Scientist: The target is a putative quinol monooxygenase from Cyanophyceae: MTVPTMHVVARIVAQAGCEEALRSALLALVEQTRQEPGCIRYDLFQNPADSTEFVTMEEWQDEAAIATHLAGEAVQSALAKCAPLLAKSPEIISYVKISA

The starting design is a 94-residue minibinder: GKRYRIYINPIKEKEDKDGETPTKTFGIVLREEDEEYGIITYFNLPQVTLKVKKKEPALEAAKRVIEVLKELVPEKREIFEELLKNGVITPINQ

Backbone model:
Amino acid sequence: MTVPTMHVVARIVAQAGCEEALRSALLALVEQTRQEPGCIRYDLFQNPADSTEFVTMEEWQDEAAIATHLAGEAVQSALAKCAPLLAKSPEIISYVKISA
Amino acid sequence: GKRYRIYINPIKEKEDKDGETPTKTFGIVLREEDEEYGIITYFNLPQVTLKVKKKEPALEAAKRVIEVLKELVPEKREIFEELLKNGVITPINQ
Repeated sequence: MTVPTMHVVARIVAQAGCEEALRSALLALVEQTRQEPGCIRYDLFQNPADSTEFVTMEEWQDEAAIATHLAGEAVQSALAKCAPLLAKSPEIISYVKISA
Repeated sequence: GKRYRIYINPIKEKEDKDGETPTKTFGIVLREEDEEYGIITYFNLPQVTLKVKKKEPALEAAKRVIEVLKELVPEKREIFEELLKNGVITPINQ
């Protein structure tokens, strides 16, 4: 059995009126993140009933890849730029895949 | 109970004039595991910038970063004290 991949869901909420700016910053982060070693999947979603709410659904080769990504320059730069746009700190939670 | 691990990654470096003691900026992530339910949550912590001698071991520099975090995030001081004492400190990519 190989080491299982890791799954992450991040919930990111914009302040009202900052949705487009946050969307643009997050889309740029997606492009950079997909190039990172160990990134298997990195998809961005927006809630159609609440435009301030965004979710990433992510898959990583291992936890080291997650840690390198989160502590890395791309995320840290995006966070610095996005901080004034956010209603709250991002919620970043790891999940176990229970389906085949 | 909660179990913690901290990841400390140098993300920027500015050389000083002799190249011996660069100024490094660290990106920092705290990993929290809820032992009862197995839930893993990641928290982004404030960046820390320090002068670090090139010969300083990565783990020692990381411990100095955590000492600064005790002042920057005082509400998590007990977590940082435990990390320094018995925790998993992972310096990323020195």

How does it sit?

Colleague: All structures and outcomes here are computed, with no measurements behind them. The binder's third strand pairs with a target strand, I40 making backbone hydrogen bonds with target S94, and Y42 with target I92. The binder's sheet also covers a helical stretch of the target: Y7 meets A67, N9 meets A71, V29 meets L70 and A71, and I11 lies against G72, E73 and Q76. Binder Y42 nestles against target I66, L70 and I92, and joins binder R31 in contacting target E63.

Scientist: The first trial makes R31Y and Q47A. R31 forms a salt bridge with target E63, and loop residue Q47 hydrogen-bonds to target Q76. True or false: predicted binding changes very little from the start.

Colleague: False; it deteriorates. Y31 still touches target E63 without the salt bridge, A47 hardly reaches target Q76, and binder Y42 loses its hydrogen bond to E63. The lost charge pairing is a plausible cause, though the changes aren't separated.

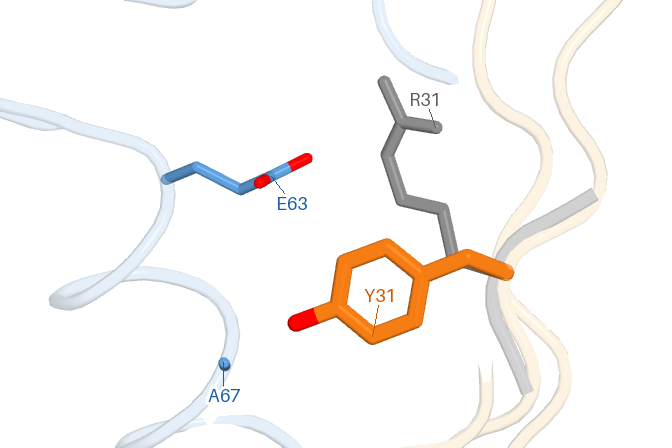
R31Y beside target E63 and A67, with the old side chain gray, the new one orange and target residues blue. Dashes in these pictures mark polar contacts in a single prediction; only those that persist from model to model count as bonds in the text.

Scientist: Next come I40R and K51L. I40 rests against target S94, while K51, on the fourth strand, has no steady contact. Does the pair hurt binding?

Colleague: No, predicted binding is essentially unchanged, so the starting design remains the current lead. R40 keeps the backbone pairing and adds a salt bridge to target E63. Exposed salt bridges often gain little over contact with water, which may apply here.

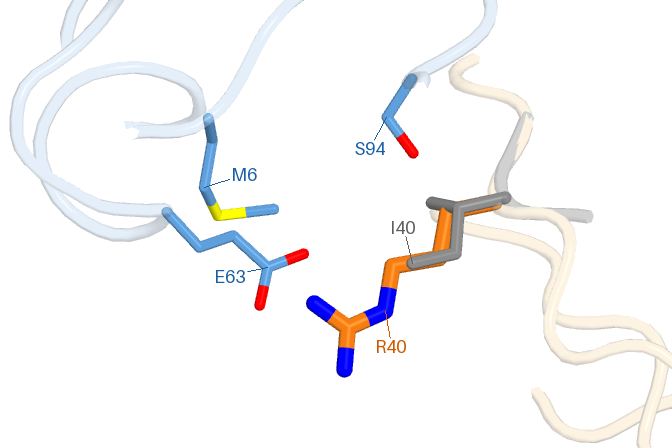
I40R with target M6, E63 and S94.

Scientist: N44, on the third strand, touches target L79, and the binder's own I92, in a loop, grazes target A67, T68 and A71. Is N44D with I92M predicted to be an improvement?

Colleague: No, roughly equal, and neither is kept. D44 still touches target L79, and M92 settles against target A67 and T68. D44 also gains a hydrogen bond to target Q76 as binder Q47 loses its own, so the exchange may cancel out.

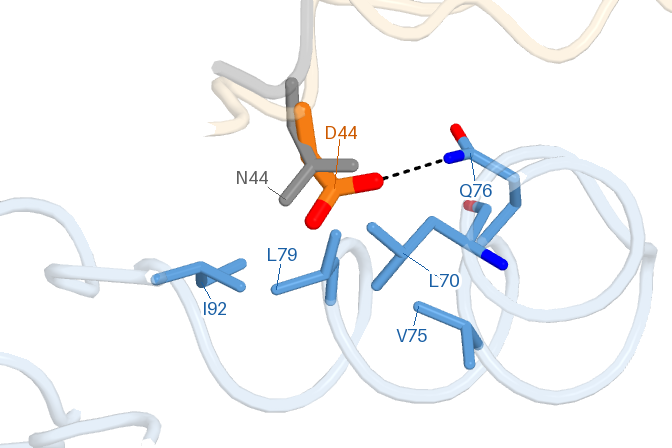
N44D with target L70, V75, Q76, L79 and I92.

Scientist: Tell me whether Q47V alone, giving up that hydrogen bond to target Q76, affects binding.

Colleague: It seems to: predicted binding improves, and this becomes the current lead. V47 packs against target Q76, and binder N44 gains a hydrogen bond to the backbone of target L70. A compact nonpolar contact may be worth more here than a bond between two flexible glutamines.

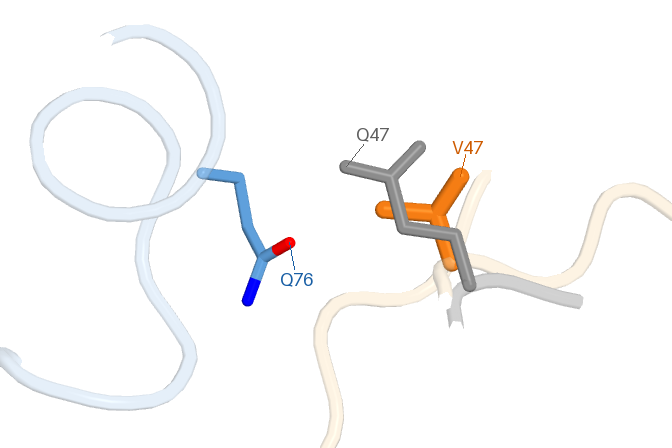
Q47V with target Q76.

Scientist: Now N9H with G27F. N9, on the first strand, hydrogen-bonds to the backbone of target A71, and G27, on the second, just brushes target A71 and Q76. Is the effect on modelled affinity enhancing, neutral or detrimental?

Colleague: Strongly detrimental. The binder can't be placed reliably, so there are no new contacts to read. A phenylalanine ring may not fit where glycine was, but the histidine could also contribute.

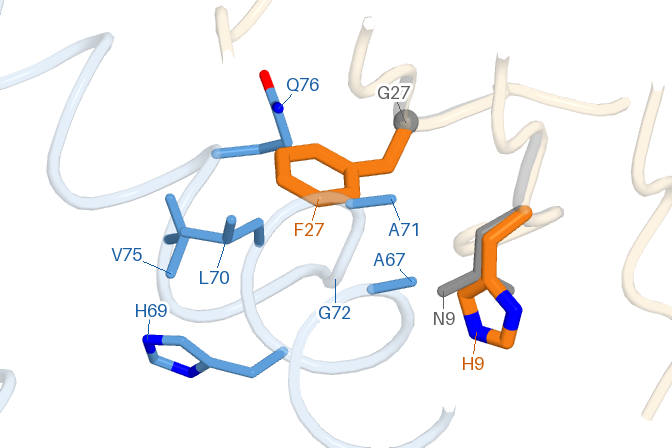
N9H and G27F laid onto the earlier pose, with target A67, H69, L70, A71, G72, V75 and Q76.

Scientist: R31K keeps the positive charge on the second strand, opposite target E63. Does it reduce predicted binding?

Colleague: Yes, greatly. The binder sits differently, and K31 has no lasting contact with the target. Charge alone appears insufficient: arginine's longer reach and flat guanidinium group, which can donate several hydrogen bonds, may be what holds E63.

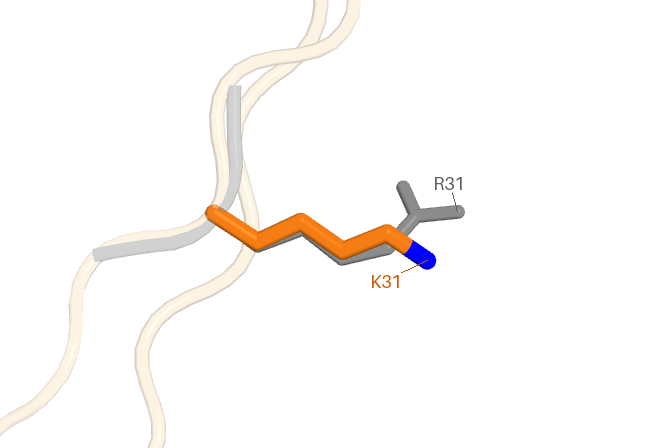
R31K, with the old binder laid onto the new pose and no target residue near enough to draw.

Scientist: Take P22V with L45I. P22, on the second strand, has no steady contact, and loop residue L45 only skims target Q76. True or false: predicted binding hardly changes from the current lead.

Colleague: False; it improves, and both changes carry forward. The contacts don't explain it, since neither residue gains any and binder N44 loses its bond to target L70. Valine suits a strand better than proline, so the sheet may benefit, but neither change is isolated.

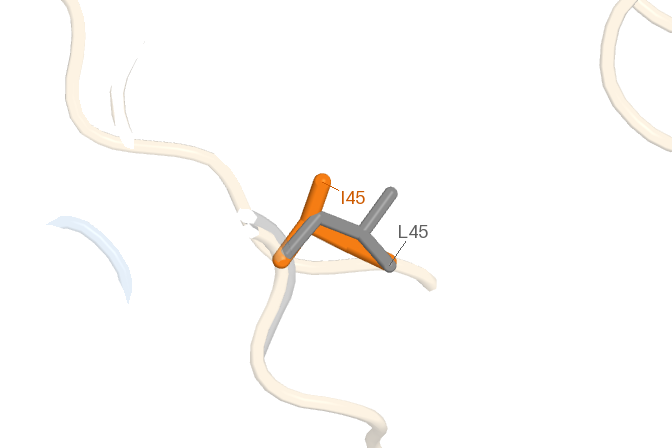
L45I, with no target residue near enough to draw.

Scientist: The next trial pairs G27Y with V47H. G27 lies just within reach of target A71 and Q76, and V47 rests on that same Q76. Does this hurt binding?

Colleague: Yes, the prediction is much worse, and no dependable binding arrangement emerges. Crowding by a ring at position 27 is again a reasonable guess, although the helpful valine is lost too.

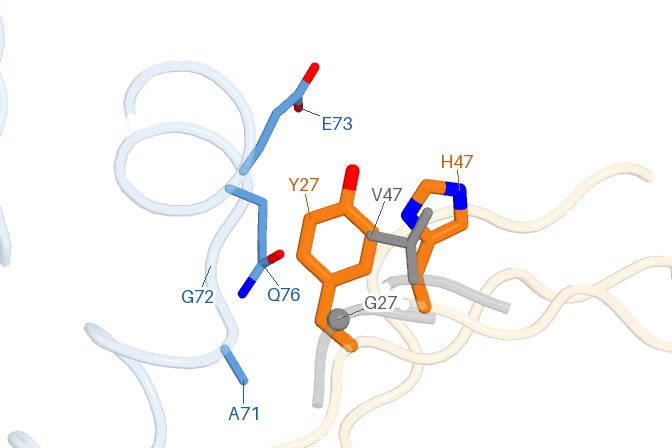
G27Y and V47H with target A71, G72, E73 and Q76.

Scientist: V29, on the second strand, now leans on target L70, while I39, on the third, scarcely meets target I93. Is V29G with I39F expected to improve on the current lead?

Colleague: No, it is a large step backward, with the binder's placement left uncertain. Glycine removes a hydrophobic side chain and may loosen the strand, while phenylalanine adds bulk beside the strand pairing. Either could be responsible.

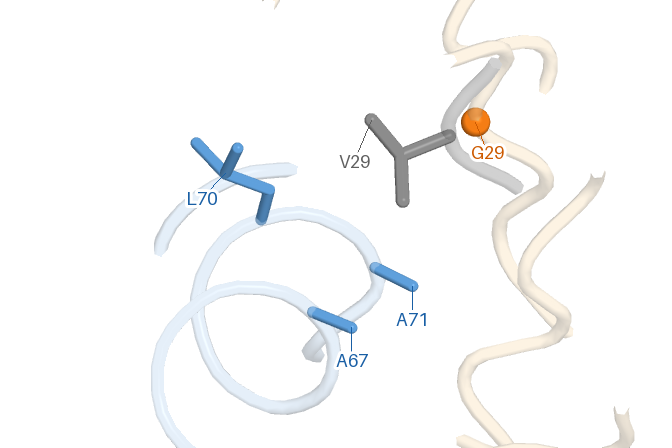
V29G laid onto the earlier pose, with target A67, L70 and A71.

Scientist: R5, on the first strand, has no stable contact, and binder I92 now rests on target A67. Tell me whether R5Q with I92K affects binding.

Colleague: It seems to: computed binding weakens. Neither new residue holds onto the target, and binder N9 loses its hydrogen bond to target A71. The small nonpolar A67 probably suits isoleucine, or the earlier methionine, better than charged lysine, though R5Q may play a part.

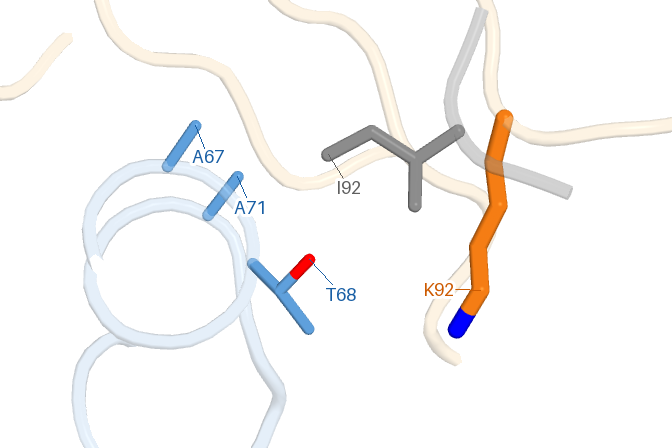
Binder I92K with target A67, T68 and A71.

Scientist: N9L removes the amide that bonds to the backbone of target A71. How would you classify its effect on predicted affinity?

Colleague: Neutral, so N9 stays. L9 still lies against A71, while target E63 gains a salt bridge from binder R5 and a hydrogen bond from binder Y7. The original bond looks dispensable, perhaps because these contacts compensate.

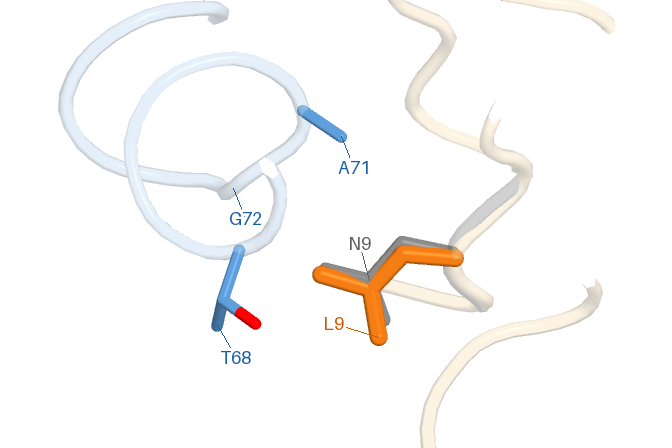
N9L with target T68, A71 and G72.

Scientist: Then R31N and N44W, replacing the salt-bridge partner of target E63 and the asparagine against target L79. Do they reduce binding?

Colleague: Yes, predicted binding falls sharply. N31 makes only a hydrogen bond to E63, and binder Y42 loses its own. W44 touches L79 and hydrogen-bonds to target Q76. Losing arginine fits the other setbacks at position 31, so this says little about tryptophan alone.

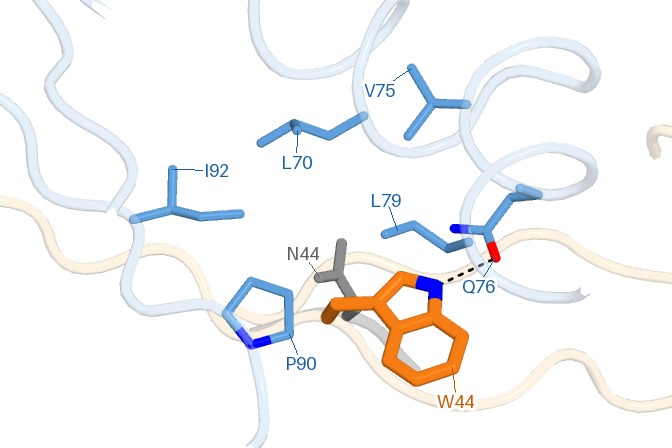
N44W with target L70, V75, Q76, L79, P90 and I92.

Scientist: G27V comes alone, at the glycine that grazes target A71 and Q76. True or false: modelled binding changes very little.

Colleague: False; it deteriorates severely. V27 presses against both residues, but packing is lost between binder I11 and target G72, binder I40 and target S94, and binder V47 and target Q76. Even a modest side chain seems to act as a wedge, consistent with both trials that put a ring here.

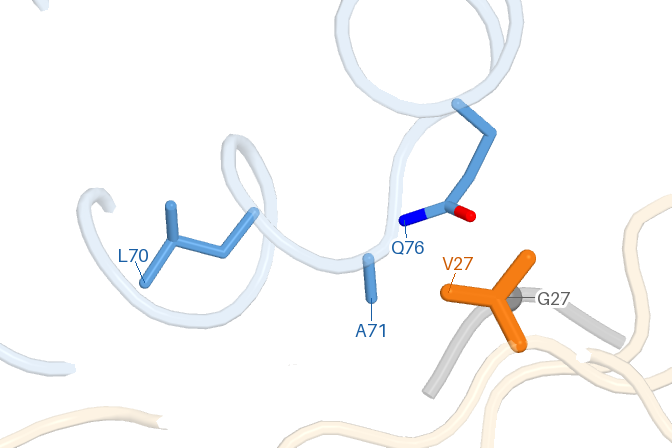
G27V with target L70, A71 and Q76.

Scientist: I40 both packs against target S94 and pairs with its backbone. Does I40G hurt predicted binding?

Colleague: Yes, it does. The backbone pairing survives, but the packing goes. Arginine also lacks that packing without an evident penalty, so glycine's flexibility in a strand may be the problem, or arginine's salt bridge may make up the difference.

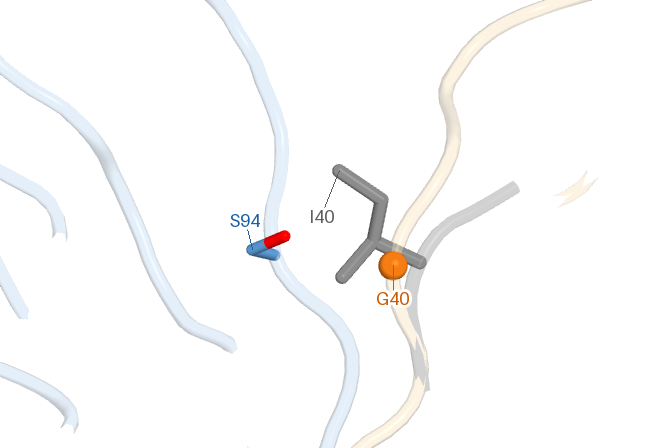
I40G with target S94.

Scientist: Consider N44L with V88N. N44 touches target L79, and loop residue V88 has no regular contact. Is this predicted to beat the current lead?

Colleague: Yes, it is an improvement, and both changes are kept. L44 reaches target L70, V75, L79 and I92, a hydrophobic patch between helix and strand. N88 still makes no steady contact, so covering that patch is the likelier explanation, though leucine isn't tried alone.

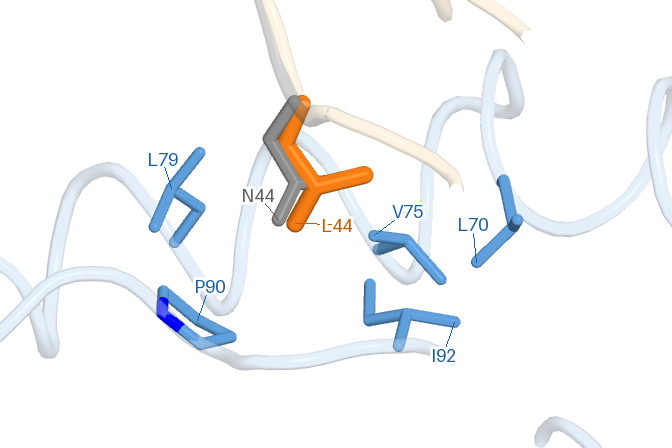
N44L with target L70, V75, L79, P90 and I92.

Scientist: K12, on the first strand, hardly reaches target E73, and I40 still sits against target S94. Tell me whether K12R with I40A affects predicted binding.

Colleague: It doesn't appear to, and the current lead stands. R12 forms a salt bridge with E73, A40 keeps the backbone pairing, and binder Y7 replaces Y42 in hydrogen-bonding to target E63. Alanine may support the strand better than glycine, or the new bridge may offset a loss.

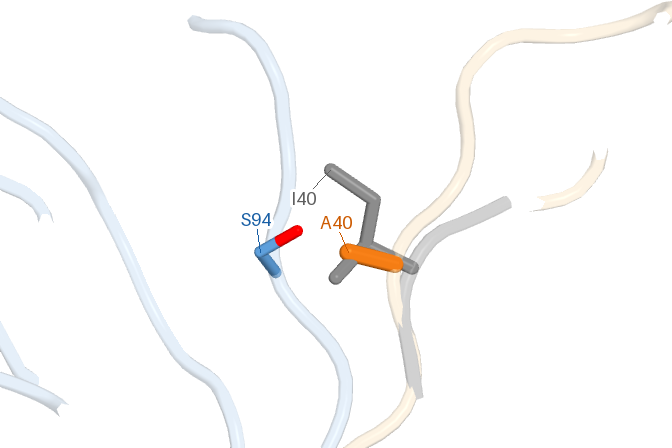
I40A with target S94.

Scientist: Which design comes out best overall?

Colleague: The one carrying P22V, N44L, L45I, Q47V and V88N. Its interface is confidently modelled, and it is predicted to bind far better than the start: GKRYRIYINPIKEKEDKDGETVTKTFGIVLREEDEEYGIITYFLIPVVTLKVKKKEPALEAAKRVIEVLKELVPEKREIFEELLKNGNITPINQ

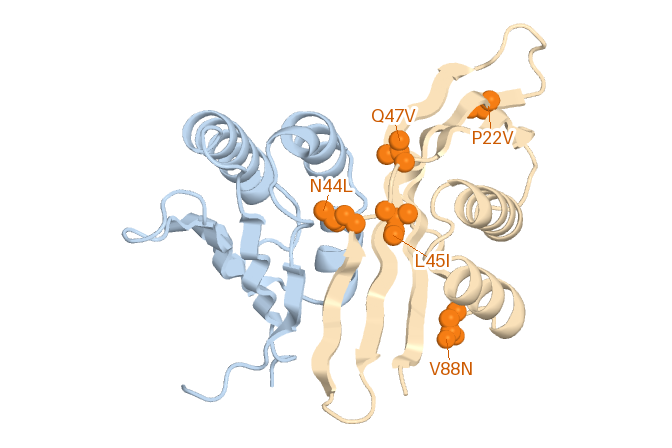
The whole final complex, target pale blue and binder pale orange, with side chains that differ from the start as orange spheres.

Scientist: What does this target want from a binder?

Colleague: The predictions favor a sheet that pairs with target I92 and S94 through binder Y42 and I40, while lying close against the target's helices. Single changes argue most strongly for arginine at binder position 31, facing target E63, and glycine at 27, leaving room for target A71 and Q76.

They also favor nonpolar side chains: valine at 47 against target Q76 and, on the evidence of paired changes, leucine at 44 in the hydrophobic patch, valine at 29 on target L70, and isoleucine or methionine at binder 92. Binder Y7, I11 and Y42 contribute contacts but are never varied, while position 9 accepts asparagine or leucine.

They disfavor replacing R31, even with lysine, adding bulk at 27, and putting glycine at 40 or probably 29. An extra salt bridge or hydrogen bond is no guarantee of better predicted binding.